The starting design is a 126-residue nanobody (VHH) set against a bacterial helix-hairpin-helix DNA-binding motif class 1 domain-containing protein. All structures and binding effects described here are computed rather than measured.

Target sequence: MRLAQWFCVAMWAGILVVPASAQVGKSVGLADVNTISQADLLNVPHMNPQIADAILAARPFDSITQLHELLLSHKLSAEQAAEVYAKVFVHINLNTATREEILLIPGAGKKMAREFDEYRPWKSFKQFDKEIGKYVGPDETARLAQYCFIPINLNTASDEDILSIPGVGPKLLAEFKEYRPYQSLKQFERAIGKYVDEKEVRRLARYVTVE

Starting binder sequence: QVQLVESGGGLVQAGGSLRLSCAASGRTFSFYAFGWFRQAQGKEREFVATINWNGGRTYYTNSVKGRFTISRDDATNTVYLQMNSLKPEDTAIYYCAADNDSASYEDEDEDDYDYWGQGTQVTVSS

Backbone model:
Amino acid sequence: MRLAQWFCVAMWAGILVVPASAQVGKSVGLADVNTISQADLLNVPHMNPQIADAILAARPFDSITQLHELLLSHKLSAEQAAEVYAKVFVHINLNTATREEILLIPGAGKKMAREFDEYRPWKSFKQFDKEIGKYVGPDETARLAQYCFIPINLNTASDEDILSIPGVGPKLLAEFKEYRPYQSLKQFERAIGKYVDEKEVRRLARYVTVE
Amino acid sequence: QVQLVESGGGLVQAGGSLRLSCAASGRTFSFYAFGWFRQAQGKEREFVATINWNGGRTYYTNSVKGRFTISRDDATNTVYLQMNSLKPEDTAIYYCAADNDSASYEDEDEDDYDYWGQGTQVTVSS
Repeated sequence: MRLAQWFCVAMWAGILVVPASAQVGKSVGLADVNTISQADLLNVPHMNPQIADAILAARPFDSITQLHELLLSHKLSAEQAAEVYAKVFVHINLNTATREEILLIPGAGKKMAREFDEYRPWKSFKQFDKEIGKYVGPDETARLAQYCFIPINLNTASDEDILSIPGVGPKLLAEFKEYRPYQSLKQFERAIGKYVDEKEVRRLARYVTVE
Repeated sequence: QVQLVESGGGLVQAGGSLRLSCAASGRTFSFYAFGWFRQAQGKEREFVATINWNGGRTYYTNSVKGRFTISRDDATNTVYLQMNSLKPEDTAIYYCAADNDSASYEDEDEDDYDYWGQGTQVTVSS
């Protein structure tokens, strides 16, 4: 059960059950800006009440570039913003992130952005560990993974993968599973919208796919 | 962003040794690759040595291999170039350069380095 195995709902028609490893990258200290508490946000470098209030009012951020523009508009330098990103970030989709988004990850330059693009489509963090680990080794690969996600299939994802979404606990997990199978993202948005407001629906929808 | 300050240059006789230092300041440097480049009077700047973000890979131009050693000390945010068996043709301004890319290694292309120091003069007399 710790082997990060996910099972599709097996059809009796001989579907091969393959461990799925799509998920939000495992964090070891990076907070999601969309779910961080106000108290913890105020402890991030270069935060003051005015900037923190602006961040909280603008949530949910759909991209790291939106947060970046907000910080620069509040007179942080690009260097100061990079220090913020050591502590908080907006996860990037490994399969669709722009070069601009990738370059905002601390330590990710043009060579790393090329490697992220080279192996698309990404299917698992096991693949990420293998392919990126060739260049930077396991510790840096784990650090980089914190910034990323691979979209989570609503119909086949394991409980562990769904729980990897920031702010998803047992109650929301149960609701994610109750409405399976999903045929569209719009169906998911309607279903989960019964339990959370429109902003939270938009935040959650970033992490998921029906395919 | 990263500020780089070289030191340790000077006049030395052929066969001697010199240790250059590059103090890197600003934010976290643990993800940066570093390089040393040099420019002799009237010549283009050329690659000397590079070290990747964790120090696991180093690479040298052929003319310095076996004589020069690049190293880094992340506790003090300093990169070094130990230069042994110095020759008059090693006379140049030496530049420290940095690339904020943990995937950068064995990179001799100066265009890949975004941050540069002001340089330190090394003069090797006969």

Residues are numbered sequentially along each chain, not by an antibody scheme. The binder's third complementarity-determining region (CDR3) lies against the target loop from Ile105 to Gly109 and the helix that follows. Binder Asp101 hydrogen-bonds to the start of that helix, Ser102 bridges target Gly107 and Glu140, and Ala103 rests on target Lys111 and Met112. Alongside them, Phe31 of CDR1 covers target Pro106 and Gly107, while Trp53 of CDR2 leans on target Glu140. This design is the current lead until a variant improves on it.

## Variant 1: position 101

The predicted effect of p.Asp101Glu on binding is detrimental. Binder Asp101 hydrogen-bonds to the backbone of target Lys110, Lys111 and Met112, where the first turn of a helix offers free NH groups to a carboxylate. Glutamate keeps the charge but adds a methylene, and the variant has no reliable pose. The extra length probably makes the loop harder to seat. Asp101 stays.

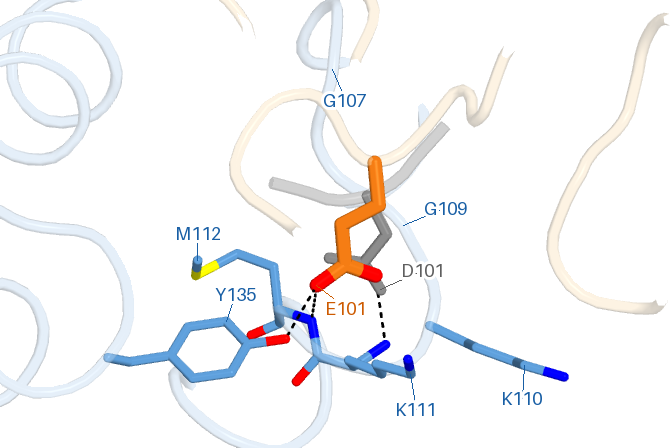
Binder p.Asp101Glu beside target Gly109 to Met112, with the old side chain gray, the new one orange and target residues blue. The close-ups each come from a single predicted structure, whose polar contacts are dashed; the discussion ignores those that don't recur across predictions.

## Variant 2: positions 103 and 113

With p.Ala103Leu + p.Tyr113Gln, the binder is predicted to hold the target far more firmly. Leu103 keeps alanine's contacts with target Lys111 and Met112, extends to Glu115, Tyr135 and Val136, and bonds to Lys111 through its backbone. Gln113, also in CDR3, only grazes target Lys110, whereas the tyrosine had no stable partner. Elsewhere, binder Arg57 gains contacts with target Tyr135 and Val136, while binder Asp107 and Asp112 lose salt bridges.

Leucine filling a largely hydrophobic patch between helices is a plausible explanation, but neither edit is tested alone. Both enter the current lead.

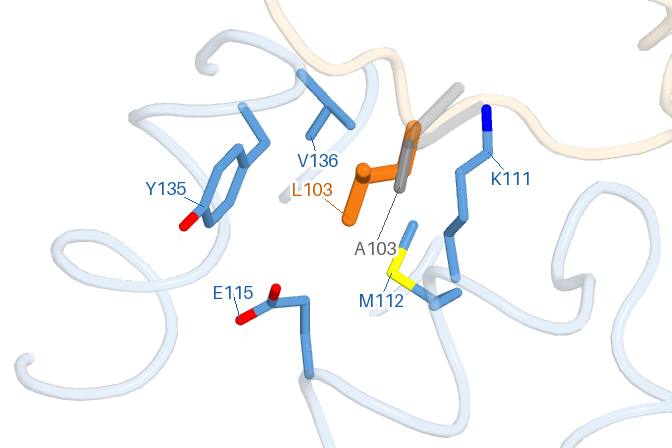
Binder p.Ala103Leu among target Lys111, Met112, Glu115, Tyr135 and Val136.

## Variant 3: position 99

As a result of p.Asp99Trp, predicted affinity decreases sharply. In the current lead, Asp99 of CDR3 forms a salt bridge with target Lys111. Tryptophan touches that lysine but cannot balance its charge, and binder Leu103 and Glu108 also lose interactions with it. The bulky ring appears to disturb the wider arrangement around the lysine, and the edit is dropped.

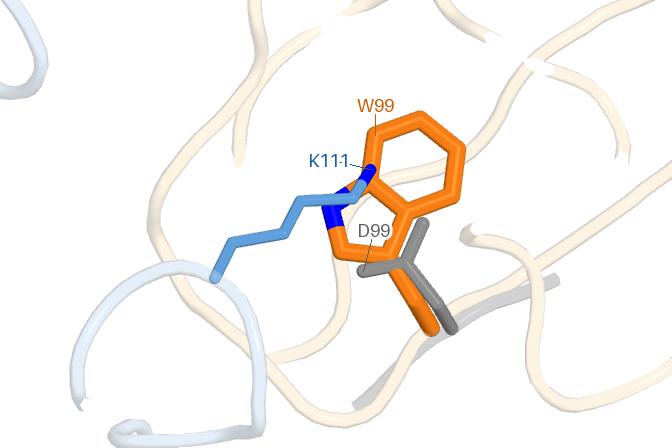
Binder p.Asp99Trp next to target Lys111.

## Variant 4: position 104

The binder is modified through p.Ser104Pro, and its computed affinity falls steeply. Ser104 of CDR3 only brushes target Lys111 and Tyr135, so its contacts do not explain why the variant cannot be placed with confidence. Proline restricts the backbone and removes its NH, which may distort the loop between binder Leu103 and Tyr105. The current lead is unchanged.

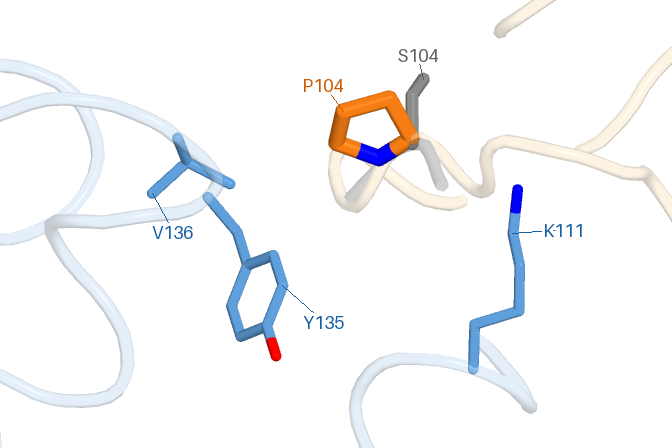
Binder p.Ser104Pro near target Lys111, Tyr135 and Val136.

## Variant 5: position 105

In the model, the p.Tyr105Asn variant's affinity is far lower than that of the current lead. Tyr105 of CDR3 lies against target Lys111 and Tyr135 and hydrogen-bonds to Arg114 and Glu115. With asparagine, no dependable binding mode emerges. Although polar, it is probably too short to reach the same partners, and it lacks the ring's surface. Tyr105 is retained.

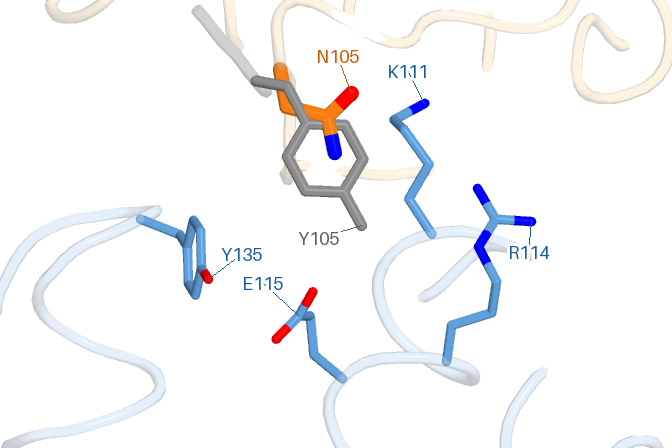
Binder p.Tyr105Asn with target Lys111, Arg114, Glu115 and Tyr135.

## Variant 6: position 105

The modelled effect of p.Tyr105Leu on binding is detrimental. Of the tyrosine's contacts, leucine preserves only the packing against target Lys111. The interface also shifts: binder Trp53 and Asn100 gain hydrogen bonds, while Arg57 lets go of target Tyr135 and Val136. The penalty is smaller than with asparagine, suggesting that hydrophobic bulk does part of tyrosine's work and that the ring and hydroxyl supply the rest. Tyr105 again stays.

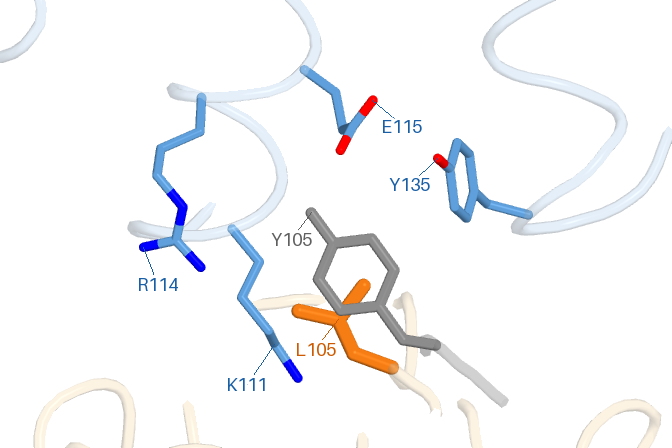
Binder p.Tyr105Leu with target Lys111, Arg114, Glu115 and Tyr135.

## Variant 7: position 31

With p.Phe31Asp, the binder is expected to hold the target much less firmly. Phe31 of CDR1 covers target Pro106, Gly107 and Arg143, whereas the aspartate variant has no well-defined pose. A small, strongly hydrated carboxylate is likely a poor replacement for a ring lying on proline and glycine, and nearby target Glu140 may repel it. The edit is discarded.

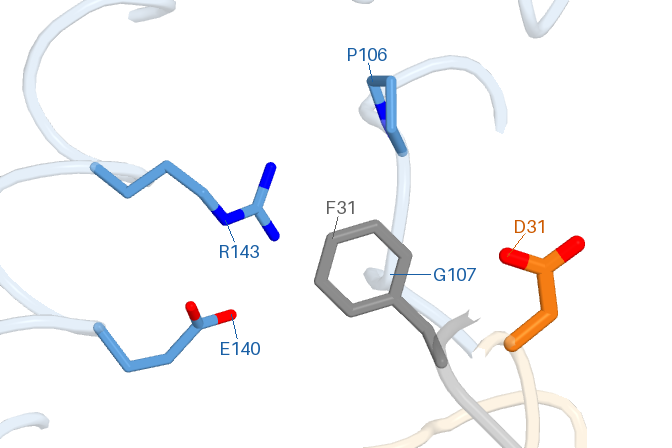
Binder p.Phe31Asp, laid onto the earlier design's pose, with target Pro106, Gly107, Glu140 and Arg143.

## Variant 8: position 100

As a result of p.Asn100Tyr, predicted affinity increases. Asn100 of CDR3 merely skims target Gly107, Ala108 and Gly109. Tyrosine settles against Gly107 and hydrogen-bonds to its backbone. Glycine leaves the main chain exposed, which probably suits a flat side chain with a polar tip. Tyr100 joins the current lead.

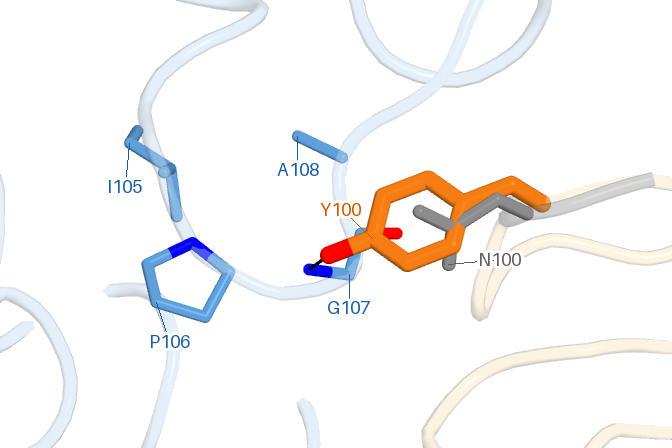
Binder p.Asn100Tyr along the target loop from Ile105 to Ala108.

## Variant 9: position 57

The binder is modified through p.Arg57Trp, and its computed affinity holds about steady. Arg57 of CDR2 hydrogen-bonds to the backbone of target Lys134 and Tyr135 and touches Val136. Tryptophan rests on target Gly137 instead. Either the new packing compensates or the arginine's bonds contribute little. The current lead keeps Arg57.

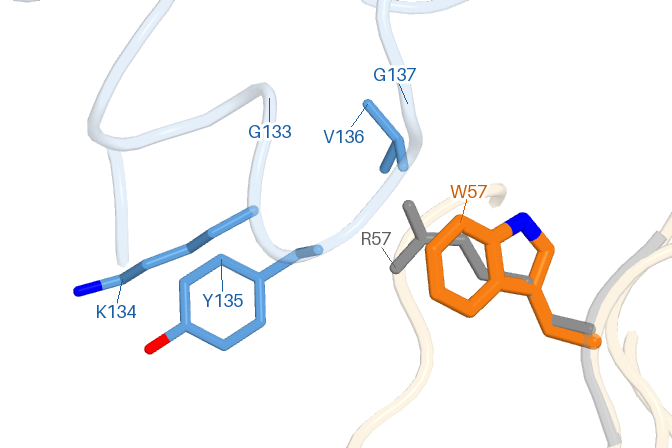
Binder p.Arg57Trp beside target Gly133 to Gly137.

## Variant 10: position 53

Compared with the current lead, the p.Trp53Lys variant has lower predicted affinity. Both side chains touch target Glu140, and lysine adds a salt bridge to it. However, its charge also comes close to target Arg143, and binder Leu103 loses contact with target Val136. Repulsion and poorer packing may outweigh the new ion pair, so a charge must be judged against all its neighbors. Trp53 remains.

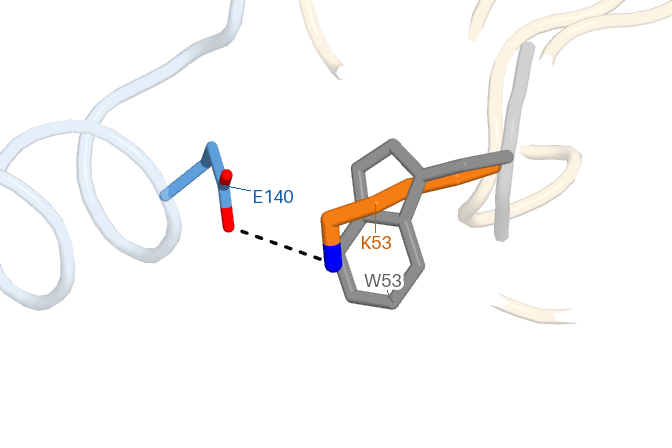
Binder p.Trp53Lys next to target Glu140.

## Variant 11: position 102

The predicted effect of p.Ser102Trp on binding is strongly detrimental. Ser102 of CDR3 bonds to the backbone of target Gly107 through both its main chain and its hydroxyl, and also bonds to target Glu140. The tryptophan variant finds no convincing pose, presumably because the indole is too large for the space between the target's loop and helix. The edit is not kept.

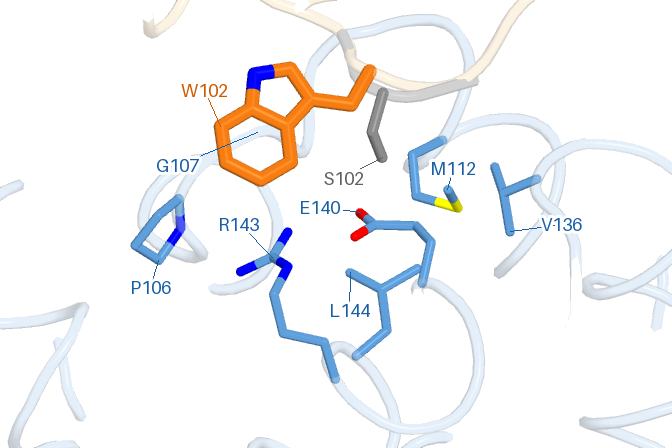
Binder p.Ser102Trp among target Gly107, Met112, Val136, Glu140 and Leu144.

## Variant 12: position 101

With p.Asp101Phe, the modelled binder holds the target far less firmly. In the current lead, Asp101 hydrogen-bonds to the target backbone from Gly109 through Met112. The phenylalanine variant cannot be reliably positioned. Its ring has no equivalent of the carboxylate's acceptor oxygens and probably crowds the end of the helix. Asp101 is retained.

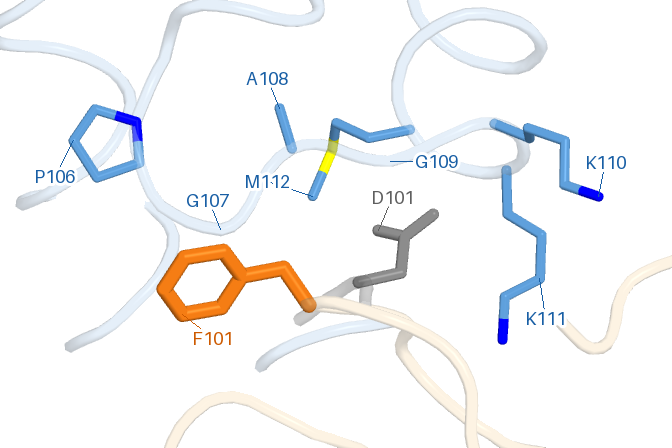
Binder p.Asp101Phe, laid onto the earlier design's pose, with target Pro106 to Met112.

## Variant 13: position 104

As a result of p.Ser104Val, computed affinity increases. Valine, like serine, makes only glancing contact with target Lys111 and Tyr135, so the contacts do not account for the gain. Together with the proline result, this suggests that the position acts through loop shape, with branched valine perhaps favoring the bound conformation. Val104 enters the current lead.

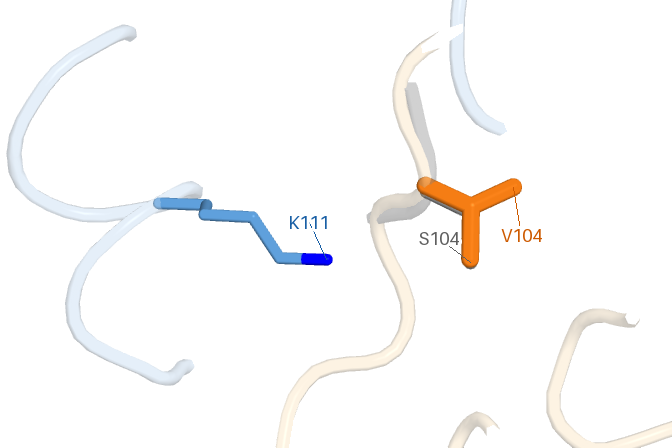
Binder p.Ser104Val near target Lys111.

## Variant 14: position 102

The binder is modified through p.Ser102Ile, and its predicted affinity is essentially unchanged. Isoleucine keeps the main-chain bond to target Gly107 and trades serine's side-chain hydrogen bonds for added packing against target Met112, Val136 and Leu144. Binder Trp53 gains contact with target Glu140, while binder Leu103 loses target Val136. Gains and losses seem to cancel in a space that admits isoleucine but apparently not tryptophan. Ser102 stays.

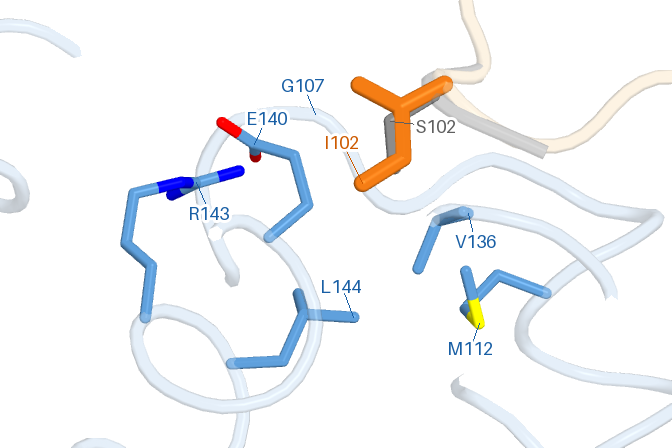
Binder p.Ser102Ile among target Gly107, Met112, Val136, Glu140 and Leu144.

## Variant 15: positions 101 and 103

In the model, the p.Asp101Glu + p.Leu103Phe variant's affinity is far lower than that of the current lead. Here Glu101 reproduces aspartate's bonds to the target backbone, and Phe103 keeps leucine's contacts except target Glu115. Yet binder Ser102 loses its side-chain bond to target Gly107, and binder Arg57 no longer lies against target Tyr135 and Val136.

The larger side chains may displace their neighbors. Glutamate alone is unfavorable in variant 1, but phenylalanine's share cannot be separated. Neither edit is kept.

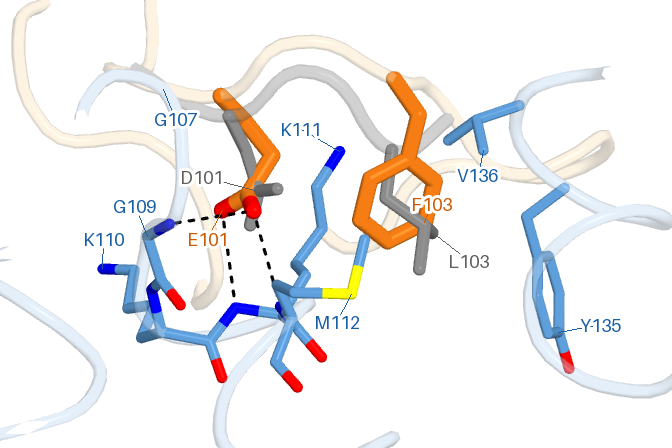
Binder p.Asp101Glu + p.Leu103Phe with target Gly107, Gly109 to Met112, Tyr135 and Val136.

## Variant 16: positions 57 and 100

The computed effect of p.Arg57Asn + p.Tyr100Asn on binding is detrimental. Binder Asn57 gives up arginine's bond to target Lys134 and its packing, scarcely reaching target Tyr135. Binder Asn100 returns to loose contact with the target loop, without the bond to Gly107. That edit reverses the gain of variant 8 and so probably contributes, although a cost at position 57 is not excluded. The current lead stands.

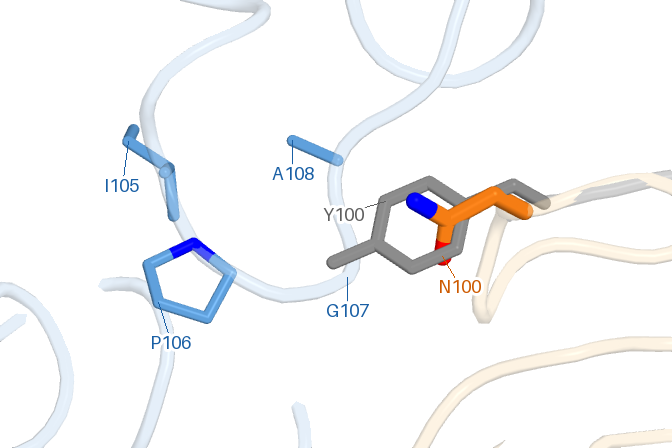
Binder p.Tyr100Asn along target Ile105 to Ala108.

## Variant 17: position 57

With p.Arg57Ser, the binder is predicted to hold the target about as firmly. Arginine's contacts with target Lys134, Tyr135 and Val136 disappear, and serine makes no lasting replacement. As the tryptophan variant also suggests, these contacts seem to bring little net benefit, perhaps because immobilizing a long, hydrated side chain has its own cost. Arg57 remains.

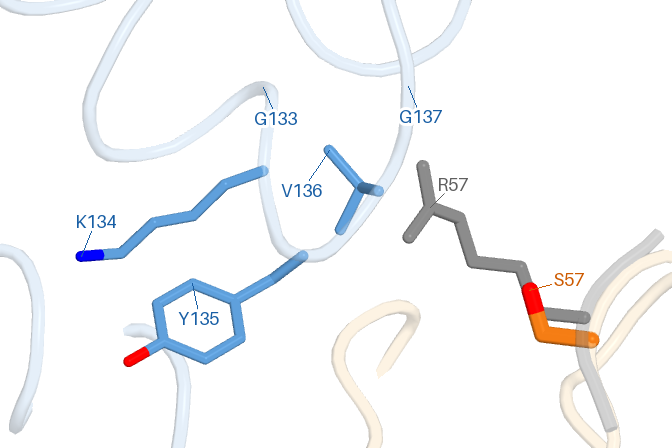
Binder p.Arg57Ser beside target Gly133 to Gly137.

## Variant 18: positions 102 and 105

As a result of p.Ser102Gly + p.Tyr105Met, predicted affinity decreases greatly. Glycine removes the hydroxyl that links target Gly107 and Glu140, and may loosen CDR3. Methionine lacks both the ring that meets target Tyr135 and the hydroxyl that bonds to target Arg114 and Glu115. No trustworthy pose results, and the loss cannot be assigned to either edit alone. Both are dropped.

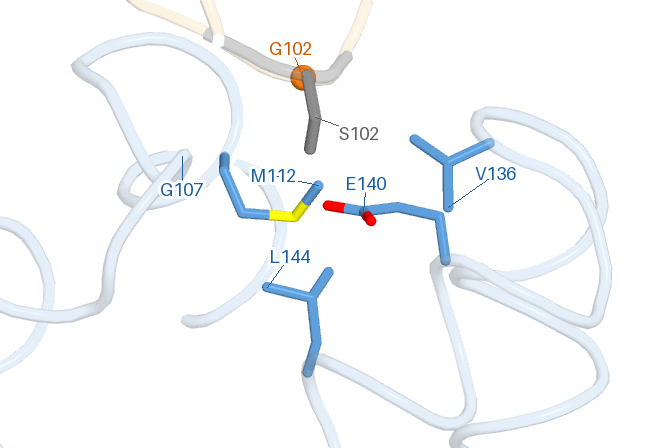
Binder p.Ser102Gly among target Gly107, Met112, Val136, Glu140 and Leu144.

## The resulting design

The best design overall is variant 13, which carries p.Asn100Tyr + p.Ala103Leu + p.Ser104Val + p.Tyr113Gln. Its interface is modelled with confidence, and it is predicted to bind far better than the starting design.

Final binder sequence: QVQLVESGGGLVQAGGSLRLSCAASGRTFSFYAFGWFRQAQGKEREFVATINWNGGRTYYTNSVKGRFTISRDDATNTVYLQMNSLKPEDTAIYYCAADYDSLVYEDEDEDDQDYWGQGTQVTVSS

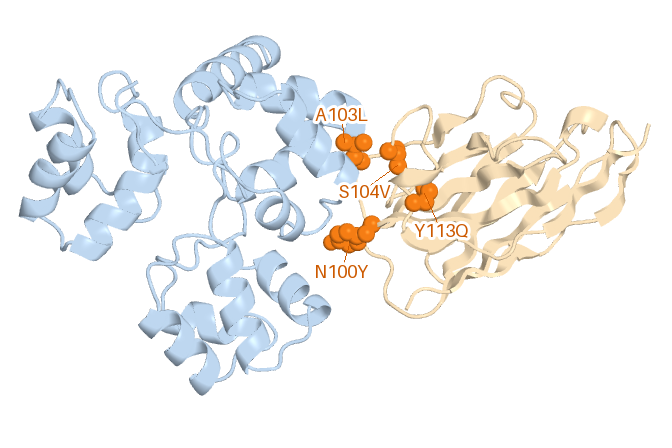
The whole final complex, with the target pale blue, the binder pale orange and side chains that differ from the start as orange spheres.

The predictions favor a binder whose CDR3 fits closely around target Gly107 to Glu115. On the binder, they favor an acid at 99 to pair with target Lys111, tyrosine at 100 against the exposed loop backbone, and specifically aspartate at 101 to cap the helix. Position 102 accepts serine or isoleucine. Leucine at 103, introduced together with Gln113, reaches the patch formed by target Met112, Tyr135 and Val136. Valine is preferred at 104 despite little contact, and tyrosine at 105 supplies both packing and hydrogen bonds. Outside CDR3, the aromatic residues at 31 and 53 fare better than the charged replacements tried, while 57 tolerates both large and small side chains.

The predictions disfavor lengthening or removing the acid at binder position 101, tryptophan at 99 or 102, proline at 104, loss of the ring at 31 or 105, and a positive charge at 53 beside target Arg143.